Mutating a minibinder against a YadA family adhesin

The target is the YadA family autotransporter adhesin of Glaesserella parasuis.

Target sequence: RIQNVAPGLISEQSTDAINGSQLYSLISQHKVQMGDIHNKINRNNKALRAGIAGSNAAAGLPQVYLPGKSMIAASAGTFKGQSALAVGYSRASDNGKLILKLQGNANTSGEMGGSVGVGYQW

Starting binder: SKEELKKLMKEEQKHMRKGMKKVKKAAKEAKNPKAKKILEAILIILKFMDAVVEEIMKNEDDEENLEFIIEDYADDNEKVREILKELASQ

Here is the predicted structure of the unmutated complex.
């Protein structure tokens, strides 16, 4: 084993020897970074699943079906262990041909989303 | 035109707010604690939808104001999150 090596220069052009404490520091930093990345992946995965649950909830919203009427509706959705609640407002025109939908949703990851839609029927 | 769209959005906002008042009254009068929590969650989401519509009508291209509205509703979002977790456990 080679002992008593001063810290070497770490650079693209360096040909210095590296001691064990320099390598330990780099390995320790890498382990911390990998742990942080793992946690971010888990949090992002849960947030994406919750967002999909919100879309499922929005897709399940009933809409108004009578001319000239308005509806407030709610729907629940789930996806891979996450849940969401959607709330919709819809209105049919007086002749029933135009439908307007507005929705908002919230999920178990604390996020909200929404959409607006318009339809014409004949 | 943008002005015609804003006028239509204002009209629909009036109708939605009428529905919001009915939901608020139902939440106050609800005797079932589970039904009351569901109605409160619905009202919170409706208030968020109203705030987003209002901001869009004022500042059509101001994305940063929409982000601040979302942040201002963070405590309300947590209340809804807690209700959803309670309901999912049943």
């Amino acid at each position: 084993r080679i002992q008593n090596v001063a810290p070497g220069l770490i650079s693209e052009q360096s040909t210095d020897a590296i001691n064990g404490s320099q390598l330990y520091s780099l390995i320790s930093q890498h382990k911390v970074q990998m742990g942080d990345i793992h946690n971010k992946i888990n949090r992002n995965n849960k947030a994406l699943r919750a967002g999909i649950a919100g879309s499922n909830a929005a897709a399940g919203l009933p809409q108004v079906y009578l001319p000239g009427k308005s509806m407030i509706a709610a729907s629940a959705g789930t996806f891979k262990g996450q849940s969401a609640l959607a709330v919709g407002y819809s209105r049919a025109s007086d002749n029933g041909k135009l439908i307007l939908k507005l929705q908002g949703n919230a999920n178990t990851s604390g996020e909200m989303g929404g959409s607006v839609g318009v339809g014409y029927q004949w | 035109s943008k002005e015609e769209l804003k006028k239509l959005m204002k009209e629909e906002q009036k109708h939605m707010r009428k529905g919001m008042k009915k939901v608020k009254k139902a939440a106050k009068e609800a005797k079932n604690p589970k039904a009351k929590k569901i109605l409160e969650a619905i009202l919170i989401i409706l208030k968020f939808m109203d705030a987003v519509v209002e901001e869009i009508m004022k500042n059509e291209d101001d994305e940063e104001n929409l982000e601040f509205i979302i942040e201002d509703y963070a405590d309300d979002n947590e209340k809804v999150r807690e209700i959803l977790k309670e309901l999912a456990s049943q």

All structures and binding changes here are computed rather than measured, and reflect how a structure prediction model rates each variant's interface.

Step 1. E12K+F48W+R81N alters all three helices of the starting binder, our first template. Glu12 hydrogen-bonds to target Tyr89, touches Leu100 and forms a salt bridge with Arg91. Phe48 rests on target Met112, and Arg81 hydrogen-bonds to the target backbone at Thr108. Predicted affinity decreases, and the model cannot place the binder reliably. Lysine might repel target Arg91, but any of the three mutations could be responsible.

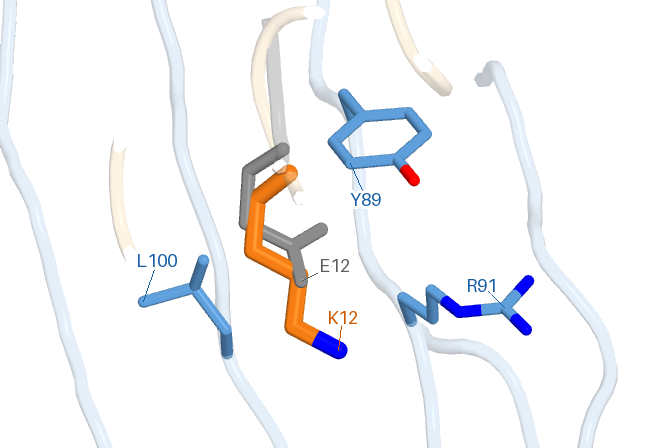
E12K near target Tyr89, Arg91 and Leu100, with the old side chain gray, the new one orange and target residues blue. These views use one predicted model apiece and draw its polar contacts as dashes; a bond that most other predictions lack is treated as absent in the text.

Step 2. E12D+I42L shortens the salt-bridging acid and reshapes helix 2's Ile42, which lies against target Ala74 and Val87. The calculation disfavors the pair, leaving the binding mode uncertain. Both swaps preserve chemistry, so reach or shape may be what matters.

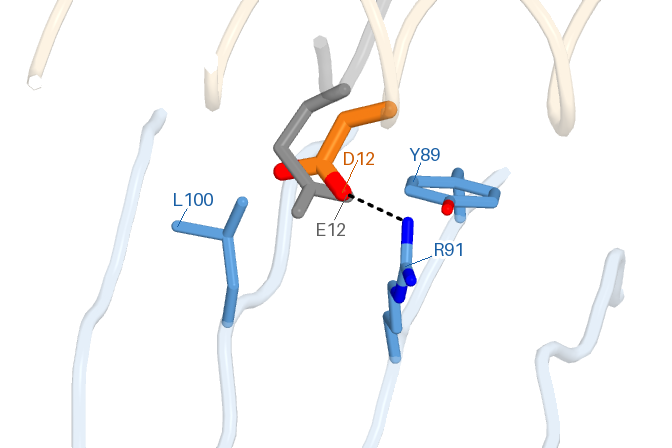
E12D with target Tyr89, Arg91 and Leu100.

Step 3. In L46I+R81K, helix 2's Leu46 starts out against target Ile72 and Val87, and helix 3's Arg81 against the loop around target Thr108. The variant comes out behind in the prediction, with no dependable placement. Isoleucine branches nearer the backbone and may fit less well, though its effect is not isolated.

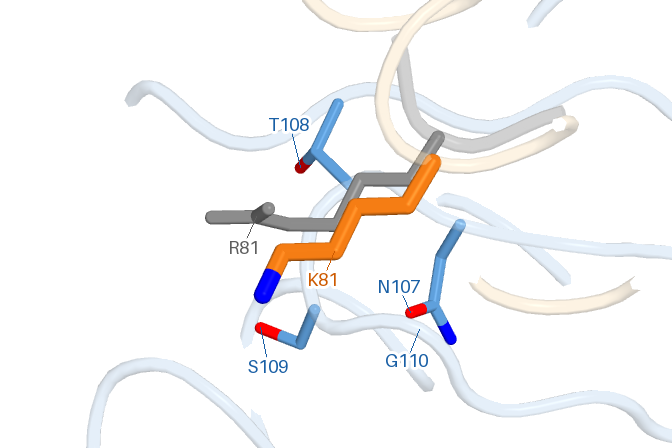
R81K with target Asn107, Thr108, Ser109 and Gly110.

Step 4. V80A+R81E+K85E reworks helix 3, where Val80 touches target Ala106 and both basic residues touch target Thr108. The modelled interface deteriorates and its geometry becomes uncertain. Lost hydrophobic bulk or the two charge reversals could explain this.

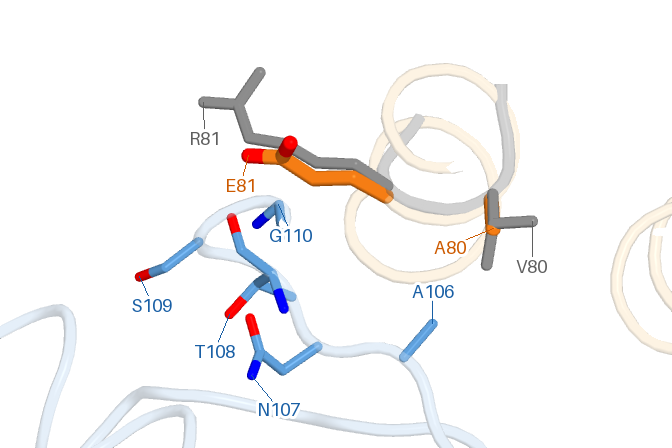
R81E and V80A with the target stretch from Ala106 to Gly110.

Step 5. E12D+M16L+R81K revisits two mutations and adds one at Met16, which reaches from helix 1 to target Tyr89 and Leu102. The combination is predicted to be deleterious, and no trustworthy complex emerges. Three small changes in reach may add up.

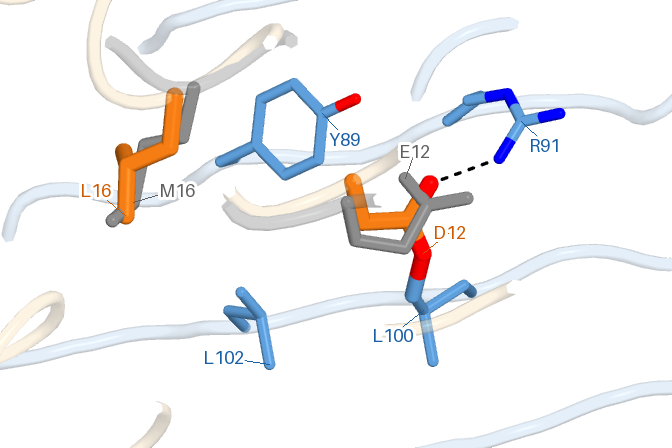
E12D and M16L with target Tyr89, Arg91, Leu100 and Leu102.

Step 6. V80Q+R81P+L84G replaces the helix 3 residues touching target Ala106, Thr108 and Gly110, along with Leu84, which contacts target Leu85 and Asn107. Predicted affinity falls, without a reliable binding mode. Proline and glycine both tend to destabilize helices, a plausible cause.

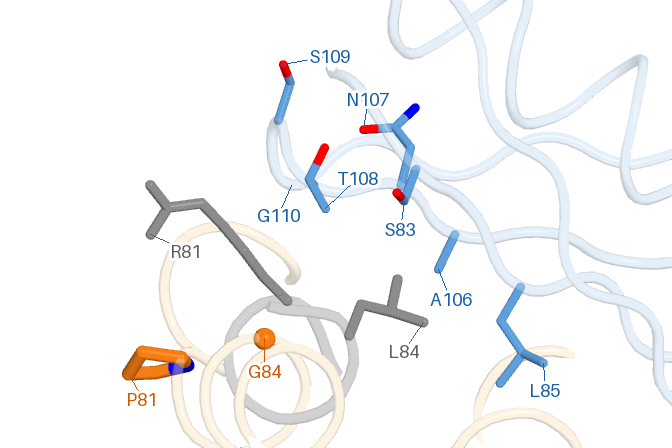
L84G and R81P, laid onto the template's pose, with target Ser83, Leu85 and Ala106 through Gly110.

Step 7. L8F+N77A changes helix 1's Leu8, which has no consistent target contact, and helix 3's Asn77, which touches target Met112. The modelled interface improves, and this becomes the template. Phe8 reaches target Leu98 and Leu100, while Ala77 keeps the Met112 contact. The ring probably extends the hydrophobic interface, and alanine suits both a helix and a nonpolar neighbor, though their contributions cannot be separated.

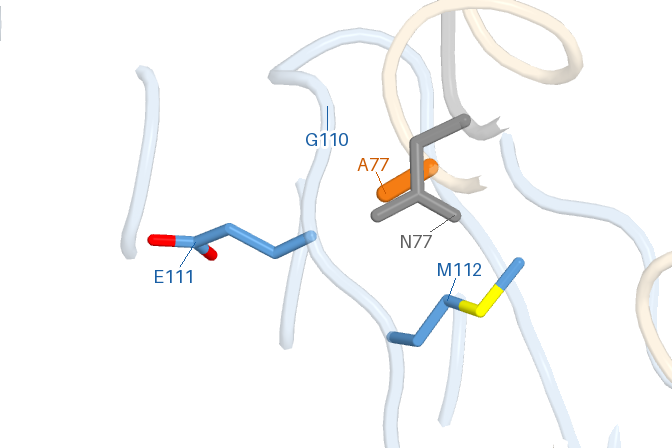
N77A with target Gly110, Glu111 and Met112.

Step 8. F48Q+M49D+K85Y replaces Phe48, lying on target Met112 and Gly113; Met49, spanning target Val87 and Leu102 through Gly104; and Lys85, beside target Thr108. The calculation strongly disfavors this variant and cannot settle its position. Polar groups, especially a charged aspartate, are probably costly to bury against these largely nonpolar strands.

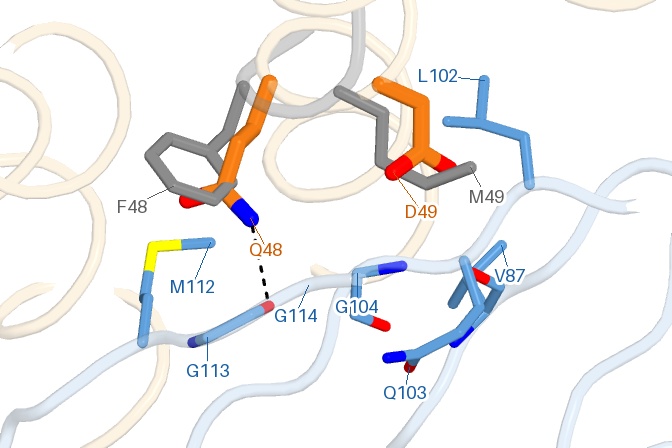
M49D and F48Q with target Val87, Leu102 through Gly104, and Met112 through Gly114.

Step 9. I45L+R81S alters helix 2's Ile45, nestled among target Leu85, Val87, Gly104 and Ala106, and the Arg81 that bonds to target Thr108. The pair comes out behind in the prediction, with an uncertain placement. A site with so many neighbors may demand isoleucine's particular shape, although serine could also contribute.

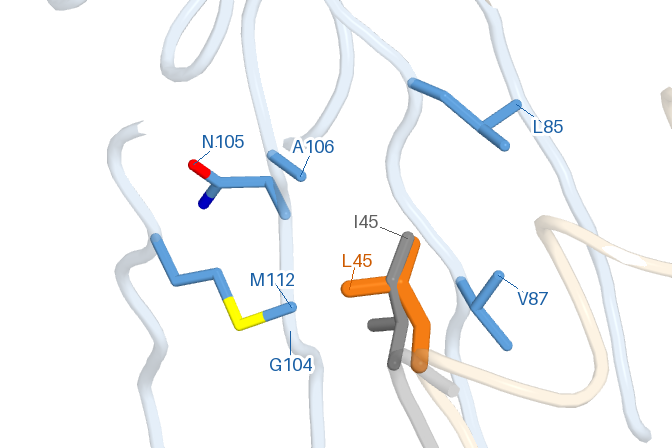
I45L with target Leu85, Val87, Gly104, Asn105, Ala106 and Met112.

Step 10. V23W+A77K enlarges helix 1's Val23, which only grazes target Ile72, and Ala77, next to target Met112. Predicted affinity decreases, and no reliable complex forms in the model. Either larger side chain may crowd the interface.

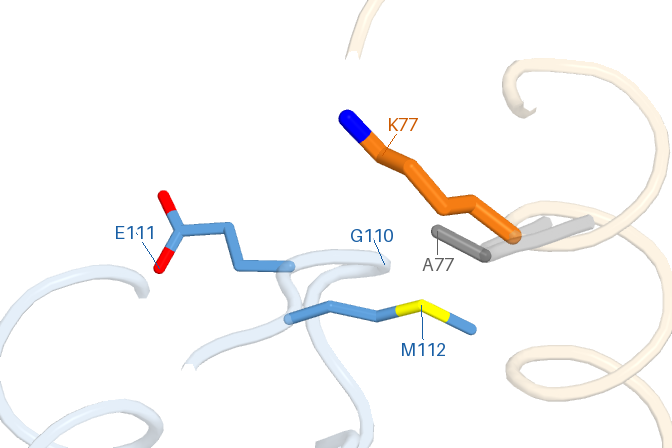
A77K with target Gly110, Glu111 and Met112.

Step 11. E12N+I44L replaces Glu12, the partner of target Tyr89 and Arg91, and helix 2's Ile44, which brushes target Met112. The calculation favors the pair, making it the template. Asn12 gives up the salt bridge but hydrogen-bonds to target Tyr89, now also through a backbone bond, and still touches Leu100. Binder Met49 gains contact with target Gly88, while Leu44 stays marginal. The short, neutral amide may let the binder sit closer to the strand.

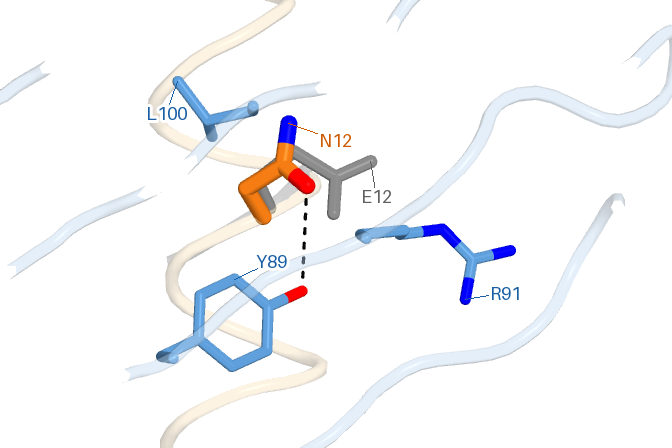
E12N with target Tyr89, Arg91 and Leu100.

Step 12. M16F+R81S changes Met16, now touching only target Tyr89, and Arg81, lying along target Thr108 through Gly110. The pair is predicted to be about neutral, so the template stays. Phe16 keeps the Tyr89 contact, and Ser81 keeps the hydrogen bond to Thr108 while covering less of the loop. Arginine seems dispensable here, which casts more suspicion on I45L in step 9.

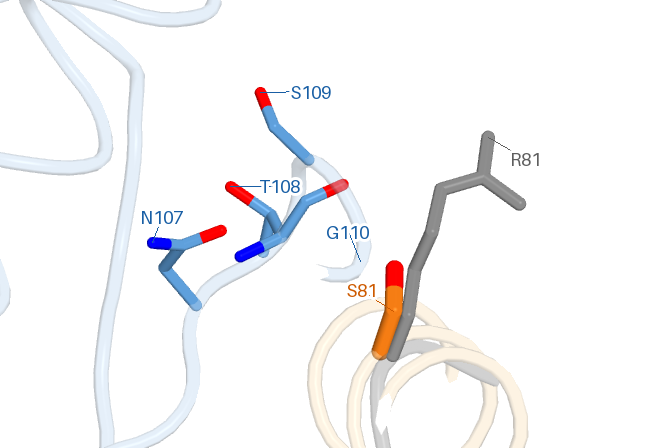
R81S with target Asn107, Thr108, Ser109 and Gly110.

Step 13. F48H+M49S+K85S again replaces helix 2's two large hydrophobic residues over the target strands, plus Lys85, which touches target Thr108 and lies near the like-charged target Lys46. Predicted affinity drops sharply, and the placement becomes unreliable. Any relief of repulsion is probably outweighed by lost nonpolar packing, echoing step 8.

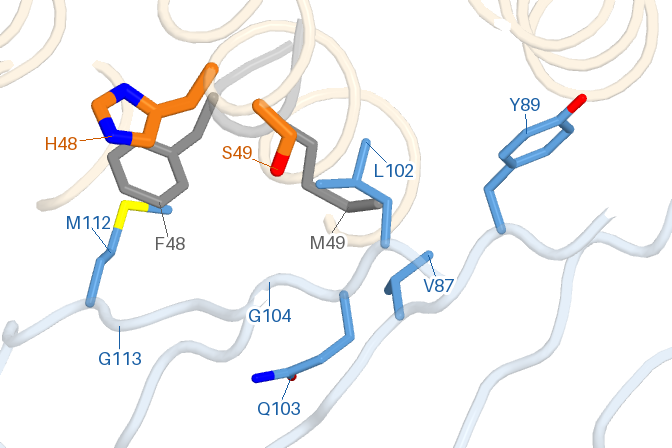
M49S and F48H with target Val87, Tyr89, Leu102 through Gly104, Met112 and Gly113.

Step 14. Y73H+R81K changes two helix 3 residues: Tyr73, without a steady target contact, and Arg81, hydrogen-bonded to target Thr108. This variant comes out ahead in the prediction and becomes the template. Lys81 still touches target Thr108 and Gly110 but loses the hydrogen bond, His73 makes no steady contact, and binder Val23 settles against target Ile72. These contacts do not readily explain the gain, but R81K now looks less likely to have caused the losses in steps 3 and 5.

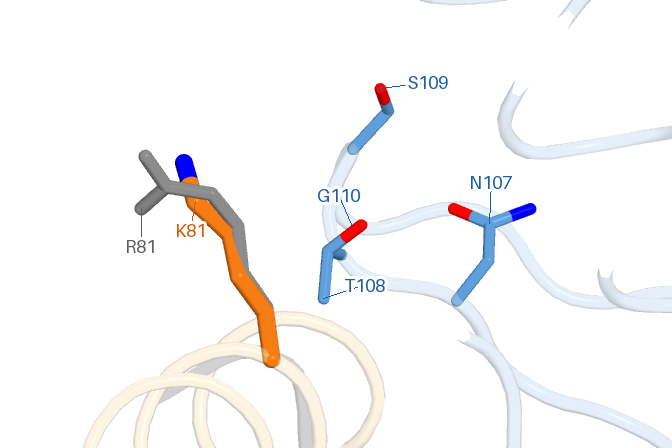
R81K with target Asn107, Thr108, Ser109 and Gly110.

Step 15. M16D+I45L replaces Met16, against target Tyr89, and Ile45, among target Leu85, Val87, Gly104 and Ala106. The modelled interface deteriorates greatly, leaving no dependable arrangement. Aspartate puts a charge where a nonpolar side chain meets a ring, which may compound a poor leucine fit.

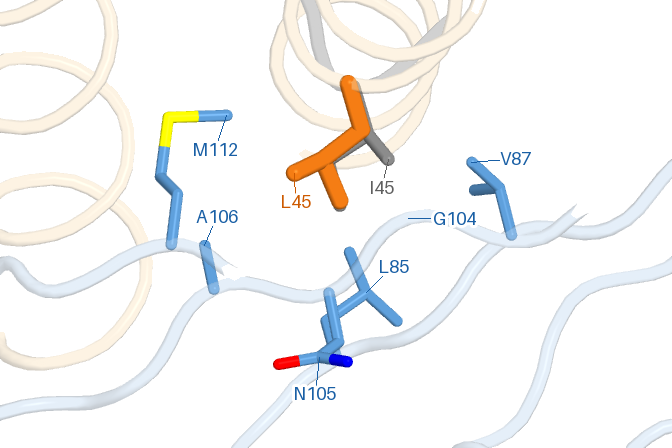
I45L with target Leu85, Val87, Gly104, Asn105, Ala106 and Met112.

Step 16. V52I+I70Y+K79R changes one residue in helix 2 and two in helix 3, none consistently touching the target. The combination is predicted to be beneficial and is carried forward. Ile52 grazes target Gly114, Tyr70 grazes target Met112 and Gly113, and Arg79 makes no steady contact. Binder Met16 regains target Leu102 and Ala77 gains target Glu111, though Val23 loses its contact. Added bulk may help fill the rim of the interface, where target glycines leave room.

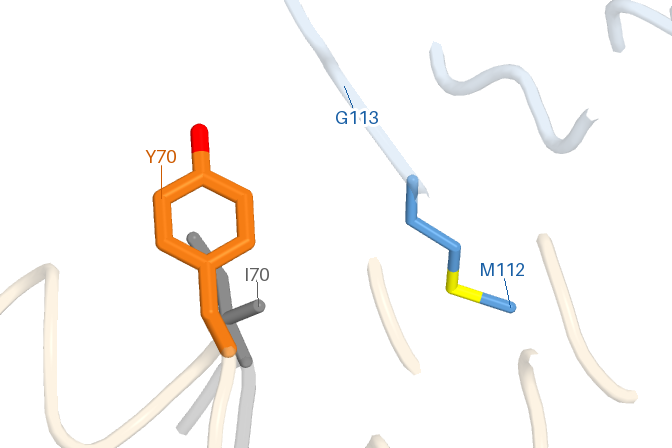
I70Y with target Met112 and Gly113.

Step 17. F48L+A77N changes two residues sharing target Met112; Phe48 also covers target Gly113, and Ala77 touches target Glu111. The variant comes out far behind in the prediction. Both new residues keep only Met112, and binder Met49 loses target Val87 and Gly88, although Val80 and Leu84 gain contacts. A flat ring may cover the exposed glycine backbone better than leucine, while restoring asparagine may undo part of step 7's gain.

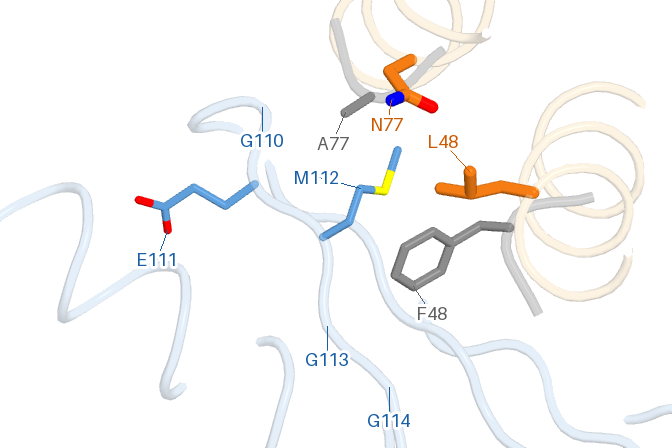
F48L and A77N with the target stretch from Gly110 to Gly114.

Step 18. M16L+D61G alters Met16, on target Tyr89 and Leu102, and Asp61, a loop residue with no steady target contact. Predicted affinity is essentially unchanged, and the template is kept. Leu16 holds Tyr89 but loses Leu102, and Gly61 adds no contact. Position 16 appears to accept several hydrophobic shapes.

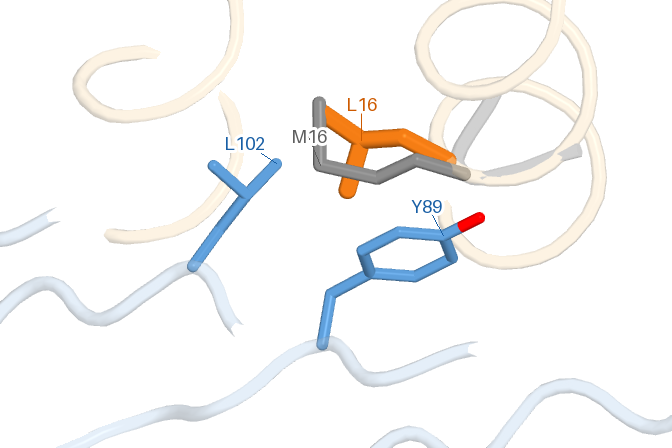
M16L with target Tyr89 and Leu102.

Step 19. N12E+M16L+A77G replaces Asn12, with its backbone hydrogen bond to target Tyr89; Met16, on target Tyr89 and Leu102; and Ala77, on target Glu111 and Met112. The calculation strongly disfavors it. Glu12 restores the salt bridge to target Arg91 but loses the backbone bond, Leu16 keeps only Tyr89, and Gly77 merely skims target Gly110 and Met112. Since M16L seemed tolerated in step 18, the likelier causes are glutamate and the helix-weakening glycine.

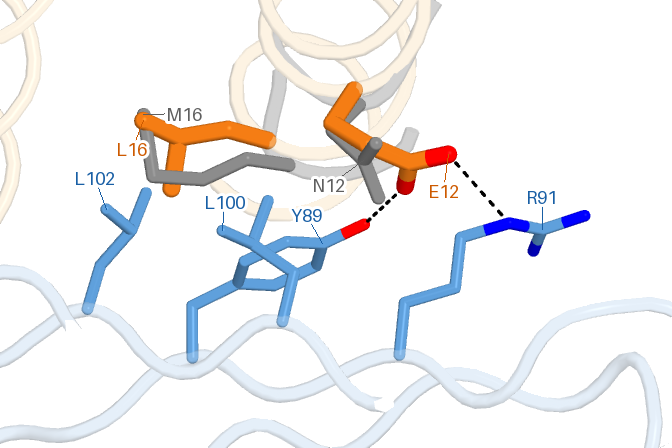
N12E and M16L with target Tyr89, Arg91, Leu100 and Leu102.

The best design overall comes from step 16 and carries L8F+E12N+I44L+V52I+I70Y+Y73H+N77A+K79R+R81K. Its interface is confidently modelled, and its predicted affinity is far above that of the starting binder.

Final binder: SKEELKKFMKENQKHMRKGMKKVKKAAKEAKNPKAKKILEAILLILKFMDAIVEEIMKNEDDEENLEFIYEDHADDAERVKEILKELASQ

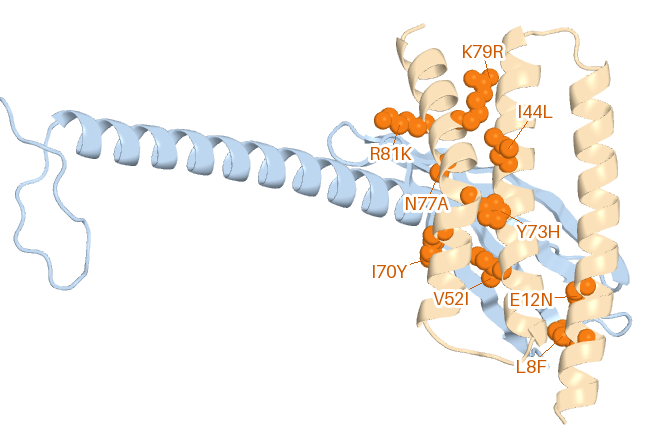
The final complex, with the target pale blue, the binder pale orange and side chains that differ from the start as orange spheres.

The predictions favor a binder that lays hydrophobic side chains across the target's strands, with the caveat that every mutation was tested alongside others. Helix 2 supplies the core: Ile42 and Leu46 cover target Ala74, Ile72 and Val87, Ile45 and Met49 lie on either side of target Gly104's neighborhood, and Phe48 covers target Met112 and Gly113. Even conservative swaps in this core appear only in disfavored variants, and polar replacements at 48 and 49 accompany large predicted losses.

On helix 1, the calculations favor an aromatic ring at position 8 for target Leu100, neutral asparagine at 12 for target Tyr89, and a hydrophobic residue at 16. The salt bridge to target Arg91 appears unnecessary. On helix 3, they favor alanine at 77 beside target Met112 and retain nonpolar Val80 and Leu84, while position 81 can accept arginine, lysine or serine against the target's Thr108 loop. Modest extra bulk at rim positions 52 and 70 may help. The predictions argue against acids at 16 or 49, a charge at 12 or 77, and glycine or proline in the contacting part of helix 3.